# Substitutions in a nanobody against an Asp23/Gls24 family protein

How can a binder grip a surface where small, greasy side chains lie beside charged ones? Covering the first kind is usually favorable, while burying the second has a cost unless polar partners are supplied. This site, formed by helices and adjoining loops, poses that problem. The target is an Asp23/Gls24 family envelope stress response protein from Nocardiopsaceae, possibly a single domain of it.

Target sequence: MRGDVASEGRRIADTVSGLPDIEGLSSGSLGTVCTPVPGGRIEGVALRDDSVQVGVVVRLGRPLPEIAADVHDAVLAMVPGRRVHVSIEDVAPDPAGTVTPPVR

Starting nanobody: EVQLVESGGGQVETGGSLRLSCQASGSISSFRAMAWFRQRPGKEREFVATIIIKTDITTYGSSVKGRFTISRDNAKSTVYLQMNSLKPEDTAVYYCYALRGGEESWGQGTQVTVSS

Predicted starting complex, target first:
């Protein structure tokens, strides 16, 4: 039995947003990766009974599977015993103060 | 099976500091992650801090960020939680968690009591 779903969702979102390869969160192309809360929703984190899904926008650099694995492990270490699913929803340009094209 | 043993708990006054240790059986250099959780009186277990072993990426719960620091010493197979600026609401049993391969492991917990 969980306590506050909104608090858990916000904590996961904040942690994932702070990871070094992550530009931000994304609810996905269908907008379904989210957690409903009073007055809105938490974008990019879907809390379900036995699982957590996170949708991320990544900065290109390291291989995407390695980034996804790091996100997976960070989230799993916050919600032990649940399944964790990571979706890389988009790749963003370098945030070096101006818009920079994505690295191919 | 990984065995985890926490130590360093105790009683301390508000504003004080404690350092918790979690010693793992075997080497932690191949672990994926280690973390600290806590269970406050009457509350569910909650996330405190994690470290991704390969990359040293660390993350913190919002109520402890800036006050607590997770770190590790591979040579001692140990993960630490440095707890500064302690408050009565930090009173809890603190549990060590480890992820190795696909296996999750928990310690038995250590009591931290912060008096007013």
């Amino acid at each position: 039995m969980r306590g506050d779903v909104a608090s858990e969702g916000r904590r996961i979102a904040d942690t994932v947003s702070g990871l070094p390869d992550i530009e931000g969160l994304s609810s996905g192309s269908l907008g379904t990766v989210c957690t409903p809360v009073p007055g809105g929703r938490i974008e990019g984190v879907a809390l379900r009974d036995d699982s957590v899904q996170v949708g991320v926008v990544v900065r290109l650099g390291r291989p995407l599977p390695e980034i996804a694995a790091d996100v997976h492990d960070a989230v799993l270490a916050m919600v032990p015993g649940r399944r964790v699913h990571v979706s890389i929803e988009d790749v963003a340009p370098d945030p070096a103060g101006t818009v920079t094209p994505p690295v191919r | 099976e990984v065995q985890l043993v926490e130590s360093g708990g105790g009683q301390v006054e508000t504003g004080g500091s404690l350092r918790l240790s979690c010693q793992a059986s075997g080497s932690i250099s191949s672990f994926r992650a280690m973390a600290w959780f806590r269970q406050r009186p009457g509350k569910e277990r909650e996330f405190v801090a994690t470290i991704i072993i390969k990359t040293d990426i660390t993350t913190y719960g919002s109520s402890v960020k800036g006050r607590f620091t997770i770190s590790r010493d591979n040579a001692k197979s140990t993960v630490y939680l440095q707890m500064n600026s302690l408050k009565p609401e930090d009173t809890a049993v603190y549990y060590c968690y480890a992820l190795r391969g696909g296996e999750e492991s928990w310690g038995q917990g250590t009591q931290v009591t912060v008096s007013s």

All structures and binding effects here come from computation, not experiment. Numbering runs sequentially along each chain, without an antibody scheme. Each mutant is built from and compared with the template, the best design so far. Substitutions always belong to the binder, and target residues are marked as such.

## R32I

Problem: Does R32I reduce the binder's predicted affinity?

Solution: Yes, predicted affinity falls sharply. R32, in CDR1, lies against target D73 and forms a salt bridge with it. The mutant has no reliable pose. Losing the charge pair may matter in this starting arrangement, as may isoleucine's branching close to the backbone.

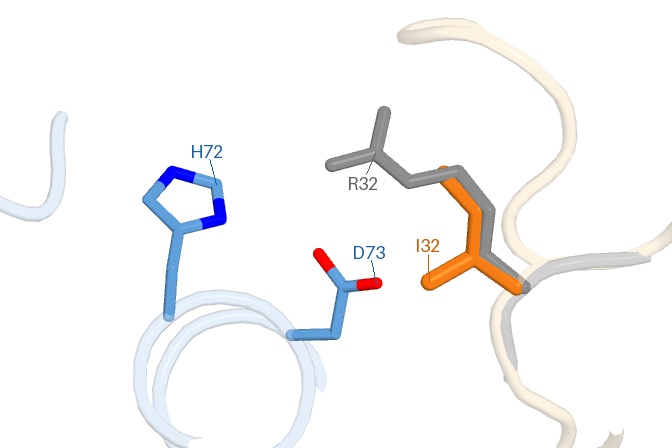
R32I is overlaid on the template's pose near target H72 and D73, with the old side chain gray, the new one orange and target residues blue. Dashes in these pictures mark polar contacts in a single prediction; a bond that most other predictions lack is treated as absent in the text.

## R32L and E104P

Problem: Should this mutant bind worse than the template?

Solution: Yes, it is predicted to bind far worse. Besides removing the salt bridge, it replaces CDR3's E104, which touches target P80 and hydrogen-bonds to the backbone of target G81. Proline cannot offer the same polar contact. No convincing complex emerges, and neither substitution can be singled out.

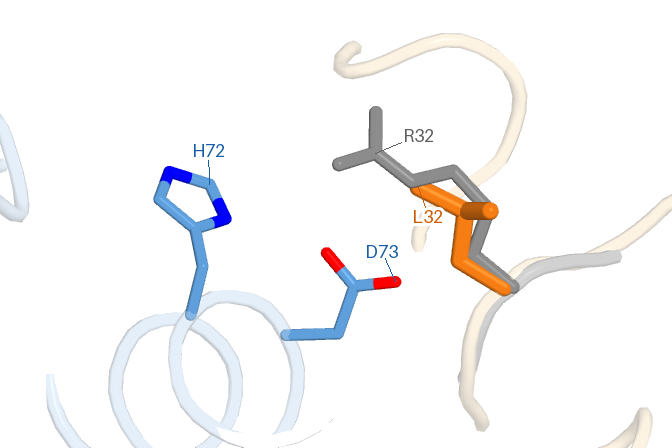
R32L is overlaid on the template's pose near target H72 and D73.

## R32K, I52G and L99I

Problem: Are these substitutions likely to harm binding?

Solution: Yes, the predicted harm is large. Lysine keeps the charge at 32, but glycine removes the CDR2 side chain covering target D73 and A74, and isoleucine reshapes the CDR3 contact with target D73 and L76. The pose becomes uncertain, so a positive charge at 32 appears insufficient by itself.

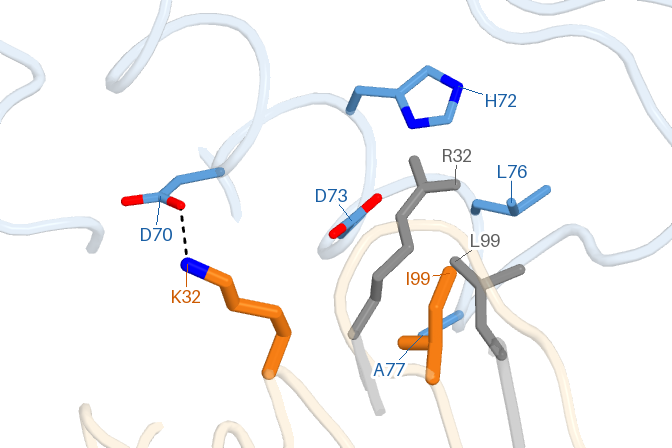
L99I and R32K are shown with target D70, H72, D73, L76 and A77.

## F31L and I57T

Problem: What would you expect from F31L with I57T?

Solution: Expect stronger binding, probably. Position 31, in CDR1, has no steady target contact before or after. In CDR2, I57 rests on target P20, whereas T57 only grazes target L19.

The pose shifts. T55 takes over target P20, and R32 gains a salt bridge to target D70. F37, I52 and T59 lose contact with target A77, D73 and T15, respectively, and K54 approaches the like-charged target R62. The new seating may explain the gain, though neither substitution is tested alone. This mutant becomes the template.

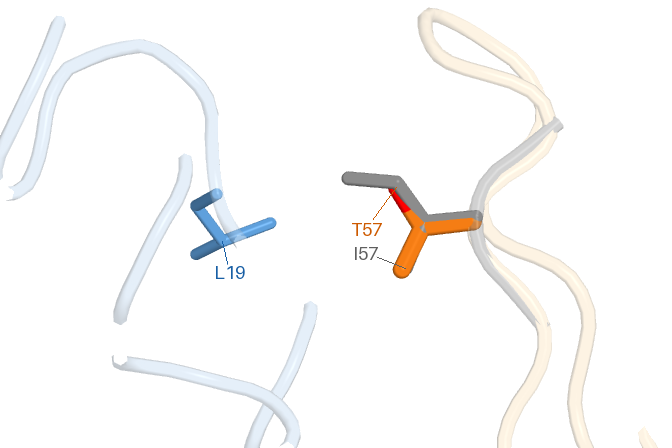
I57T is shown near target L19, with the old binder overlaid on the new pose.

## R32L, T57I and L99V

Problem: How would you describe the impact of these substitutions?

Solution: Positive for binding, most likely. L32 gives up both salt bridges but still lies against target D70 and D73. The restored I57 packs on target G18 and L19, and the shorter V99 contacts target D73 and A77 where leucine met D73 and L76.

The backbones of G101 and G102 now hydrogen-bond to target D73, plausibly replacing arginine as its polar partner. The credit belongs to the combination, which becomes the template.

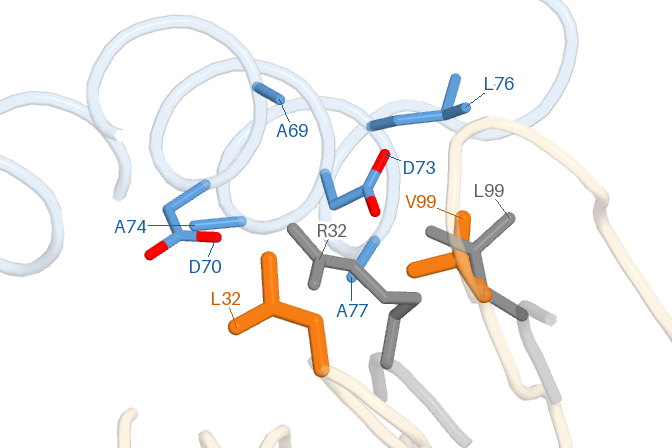
R32L and L99V are shown with target A69, D70, D73, A74, L76 and A77.

## L32W, T55I and Y97H

Problem: What is the expected binding outcome of this combination?

Solution: Probably unchanged binding. W32 has no lasting contact where leucine met target D70 and D73, while I55 stays on target P20. In CDR3, H97 keeps tyrosine's contacts with target A77 and P80 but loses its hydrogen bond to the backbone of target L76. The lost contacts may be minor, or the effects may cancel. The template stays.

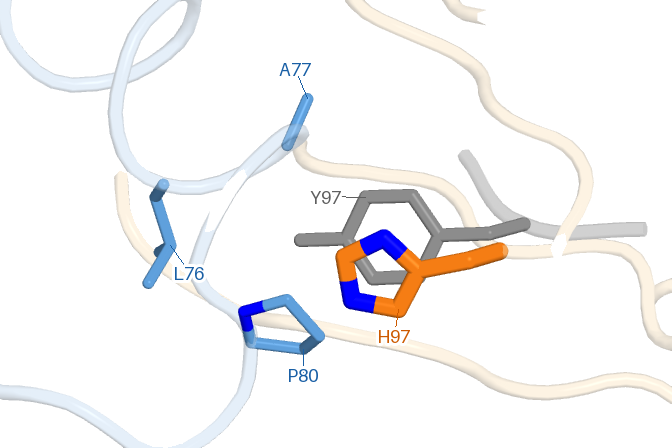
Y97H is shown with target L76, A77 and P80.

## T59W, G101S and E104D

Problem: Do these substitutions reduce predicted affinity?

Solution: Yes, it seems to drop greatly. In the template, CDR2's T59 touches target R11 and hydrogen-bonds to target T15, G101 bonds to target D73, and E104 meets target L76, P80 and G81.

The mutant docks differently: W59 lies on target L60, P93, D94 and V99, S101 bonds to the backbone of target I88, and D104 touches target L64 and P65. These new contacts appear to be a poor exchange for the original site.

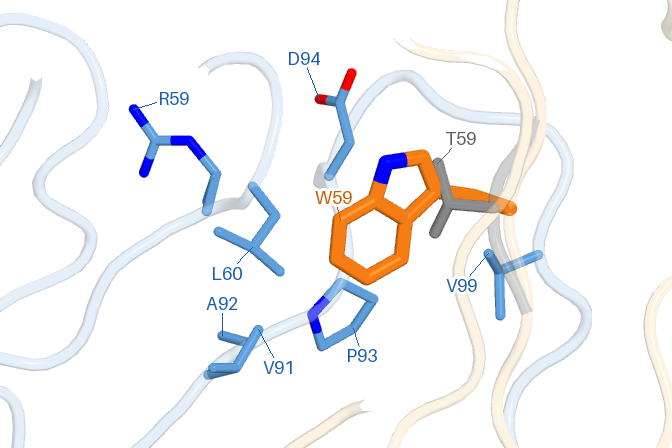
T59W is shown near target R59, L60, P93, D94 and V99, with the old binder overlaid on the new pose.

## Y97L

Problem: Should the Y97L mutant bind worse than the template?

Solution: No, it is predicted to bind better. Leucine keeps the packing on target A77 and P80 while giving up the hydrogen bond to the backbone of target L76. A smaller aliphatic side chain may fit this nonpolar patch well enough to outweigh that bond. The gain is this substitution's alone, and the mutant becomes the template.

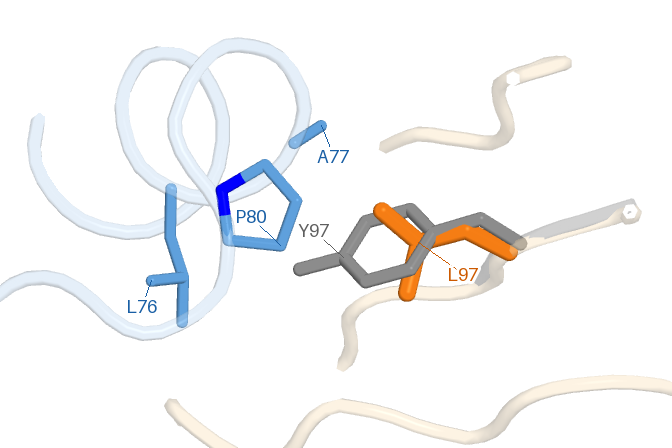
Y97L is shown with target L76, A77 and P80.

## T59V, L97I and E104D

Problem: Is this combination likely to harm binding?

Solution: Yes, it is likely very harmful, and no dependable pose is found. Valine lacks the hydroxyl that can bond to target T15, isoleucine moves the branch point facing target A77 and P80, and aspartate shortens the reach toward target G81. Each looks conservative, but their separate costs are unknown.

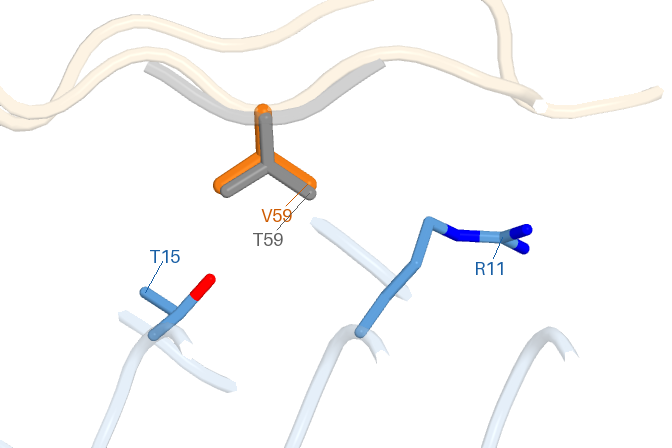
T59V is overlaid on the template's pose near target R11 and T15.

## T50R

Problem: What would you expect from T50R?

Solution: Expect much weaker binding, likely. T50, in CDR2, sits against target M78, and the mutant has no well-defined pose. A long, charged side chain probably crowds this nonpolar contact, and nearby target R11 may repel it.

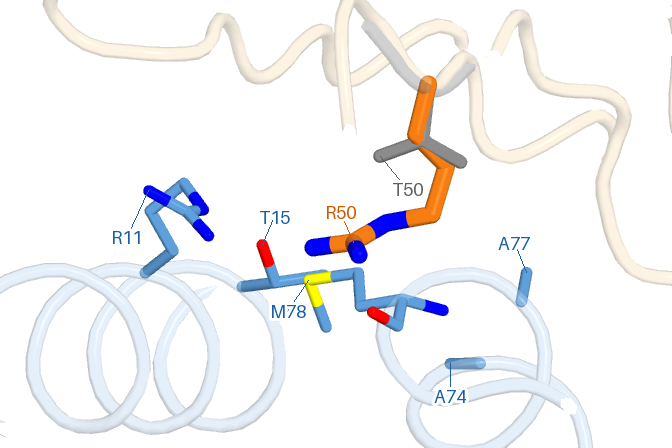
T50R is overlaid on the template's pose near target R11, T15, A74, A77 and M78.

## E104G

Problem: How would you describe the impact of E104G?

Solution: Strongly negative for binding, most likely. Glycine removes the side chain that lies along target L76 and P80 and reaches the backbone of target G81. The pose is left unresolved, suggesting that glutamate anchors this edge of the interface.

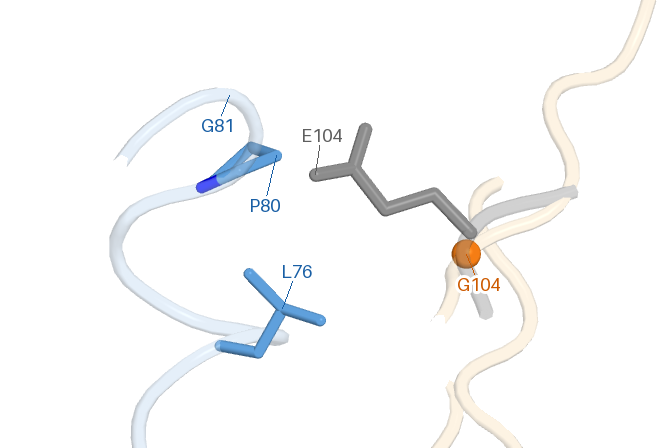
E104G is overlaid on the template's pose near target L76, P80 and G81.

## A35R, L97H and R100M

Problem: What is the expected binding outcome of these substitutions?

Solution: Probably much diminished binding, with no trustworthy pose. A35, in CDR1, only brushes target A77, and R100, in CDR3, only brushes target D73. Histidine replaces leucine on target A77 and P80, but appeared earlier in a neutral mutant. Crowding by R35 is therefore a plausible cause, though it is not isolated.

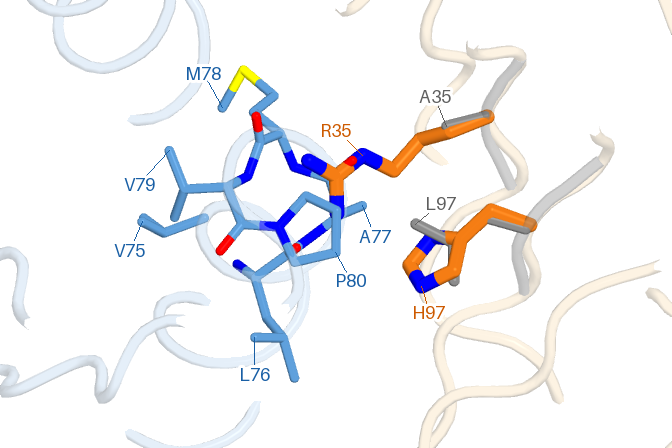
A35R and L97H are overlaid on the template's pose near target residues V75 through P80.

## I52Y, L97I and G101R

Problem: Does this combination reduce predicted affinity?

Solution: Yes, it seems to fall steeply. Tyrosine adds bulk where I52 fits against target T15 and A74, isoleucine reshapes the contact with target A77 and P80, and arginine replaces a glycine bonded to target D73. With no credible complex to inspect, any of them could be responsible.

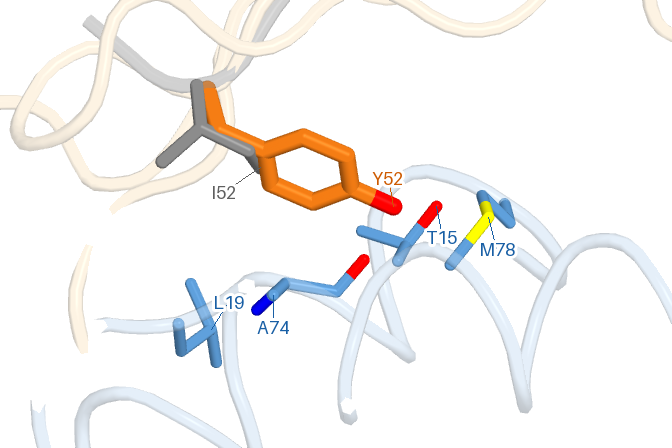
I52Y is overlaid on the template's pose near target T15, L19, A74 and M78.

## G101R

Problem: Should G101R alone bind worse than the template?

Solution: Yes, far worse by prediction, and the pose is uncertain. Arginine might seem a natural partner for target D73, but G101 makes that contact through its backbone. The loop probably needs glycine's small size or conformational freedom to get there. This substitution could also account for the preceding result.

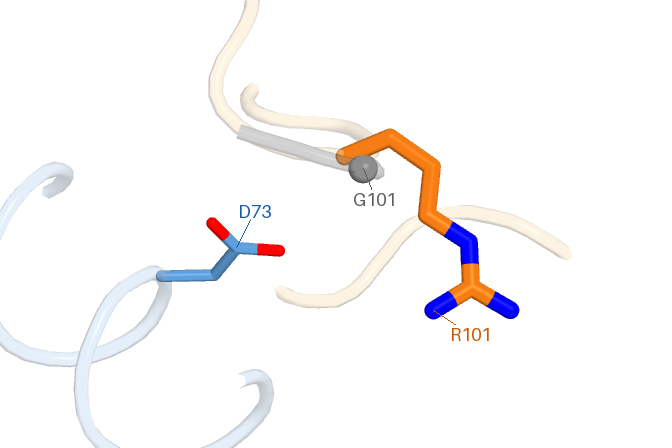
G101R is shown with target D73.

## E104T

Problem: Is E104T likely to harm binding?

Solution: Yes, severe harm is predicted, with no reliable pose. Threonine can form hydrogen bonds, but is probably too short to lie along target L76 and P80 and reach target G81. As with glycine, glutamate's length or charge seems to be missed.

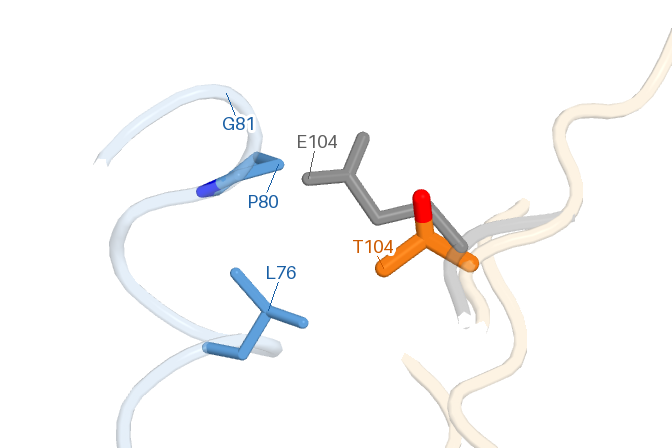
E104T is overlaid on the template's pose near target L76, P80 and G81.

## T59P

Problem: What would you expect from T59P?

Solution: Expect roughly unchanged binding. Proline loses the hydrogen bond to target T15, keeps contact with target R11 and adds target M78. Meanwhile, T50 trades its packing on target M78 for a hydrogen bond to the backbone of target A77. These exchanges may balance, and the template stays.

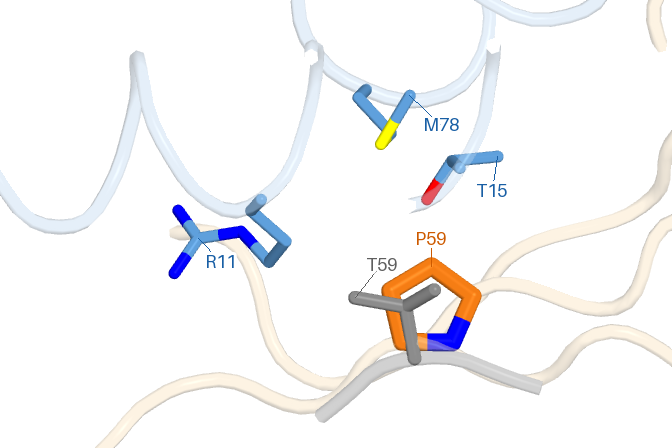
T59P is shown with target R11, T15 and M78.

## What this target wants

The best design is the template established by Y97L. It differs from the start by F31L, R32L, Y97L and L99V, has a confidently modelled interface and is predicted to bind far better.

Final nanobody: EVQLVESGGGQVETGGSLRLSCQASGSISSLLAMAWFRQRPGKEREFVATIIIKTDITTYGSSVKGRFTISRDNAKSTVYLQMNSLKPEDTAVYYCLAVRGGEESWGQGTQVTVSS

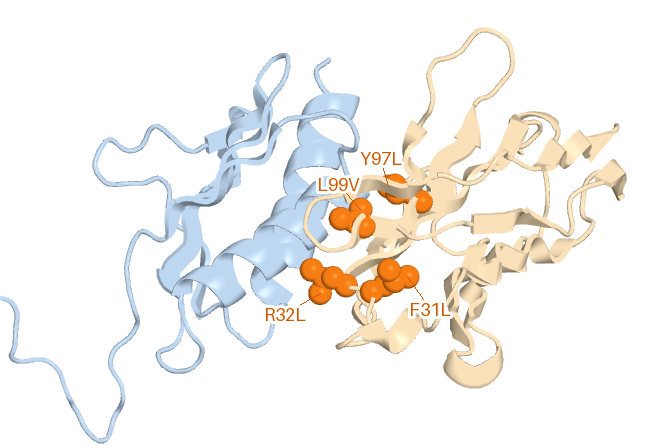
The final complex shows the target in pale blue, the binder in pale orange and side chains that differ from the start as orange spheres.

The predictions favor nonpolar coverage of the target stretch from L76 to P80. Leucine at binder position 97 improves on tyrosine there, accompanied by V99, T50 and framework residues F37, F47 and W106, the last three never varied. In CDR2, I52 covers target T15 and A74, I57 covers target G18 and L19, and T55 covers target P20. Position 59 accepts either threonine or proline beside target R11.

The favored polar contacts run to or from backbones. Keep glutamate at 104 for target G81, and glycines at 101 and 102 for target D73. With those glycine bonds in place, position 32 appears to need no positive charge, and leucine serves. Avoid shortening E104 or placing arginine at 50 or 101, and treat added bulk at 35, 52 and 59 with caution, since it appears only in combinations predicted to bind far worse.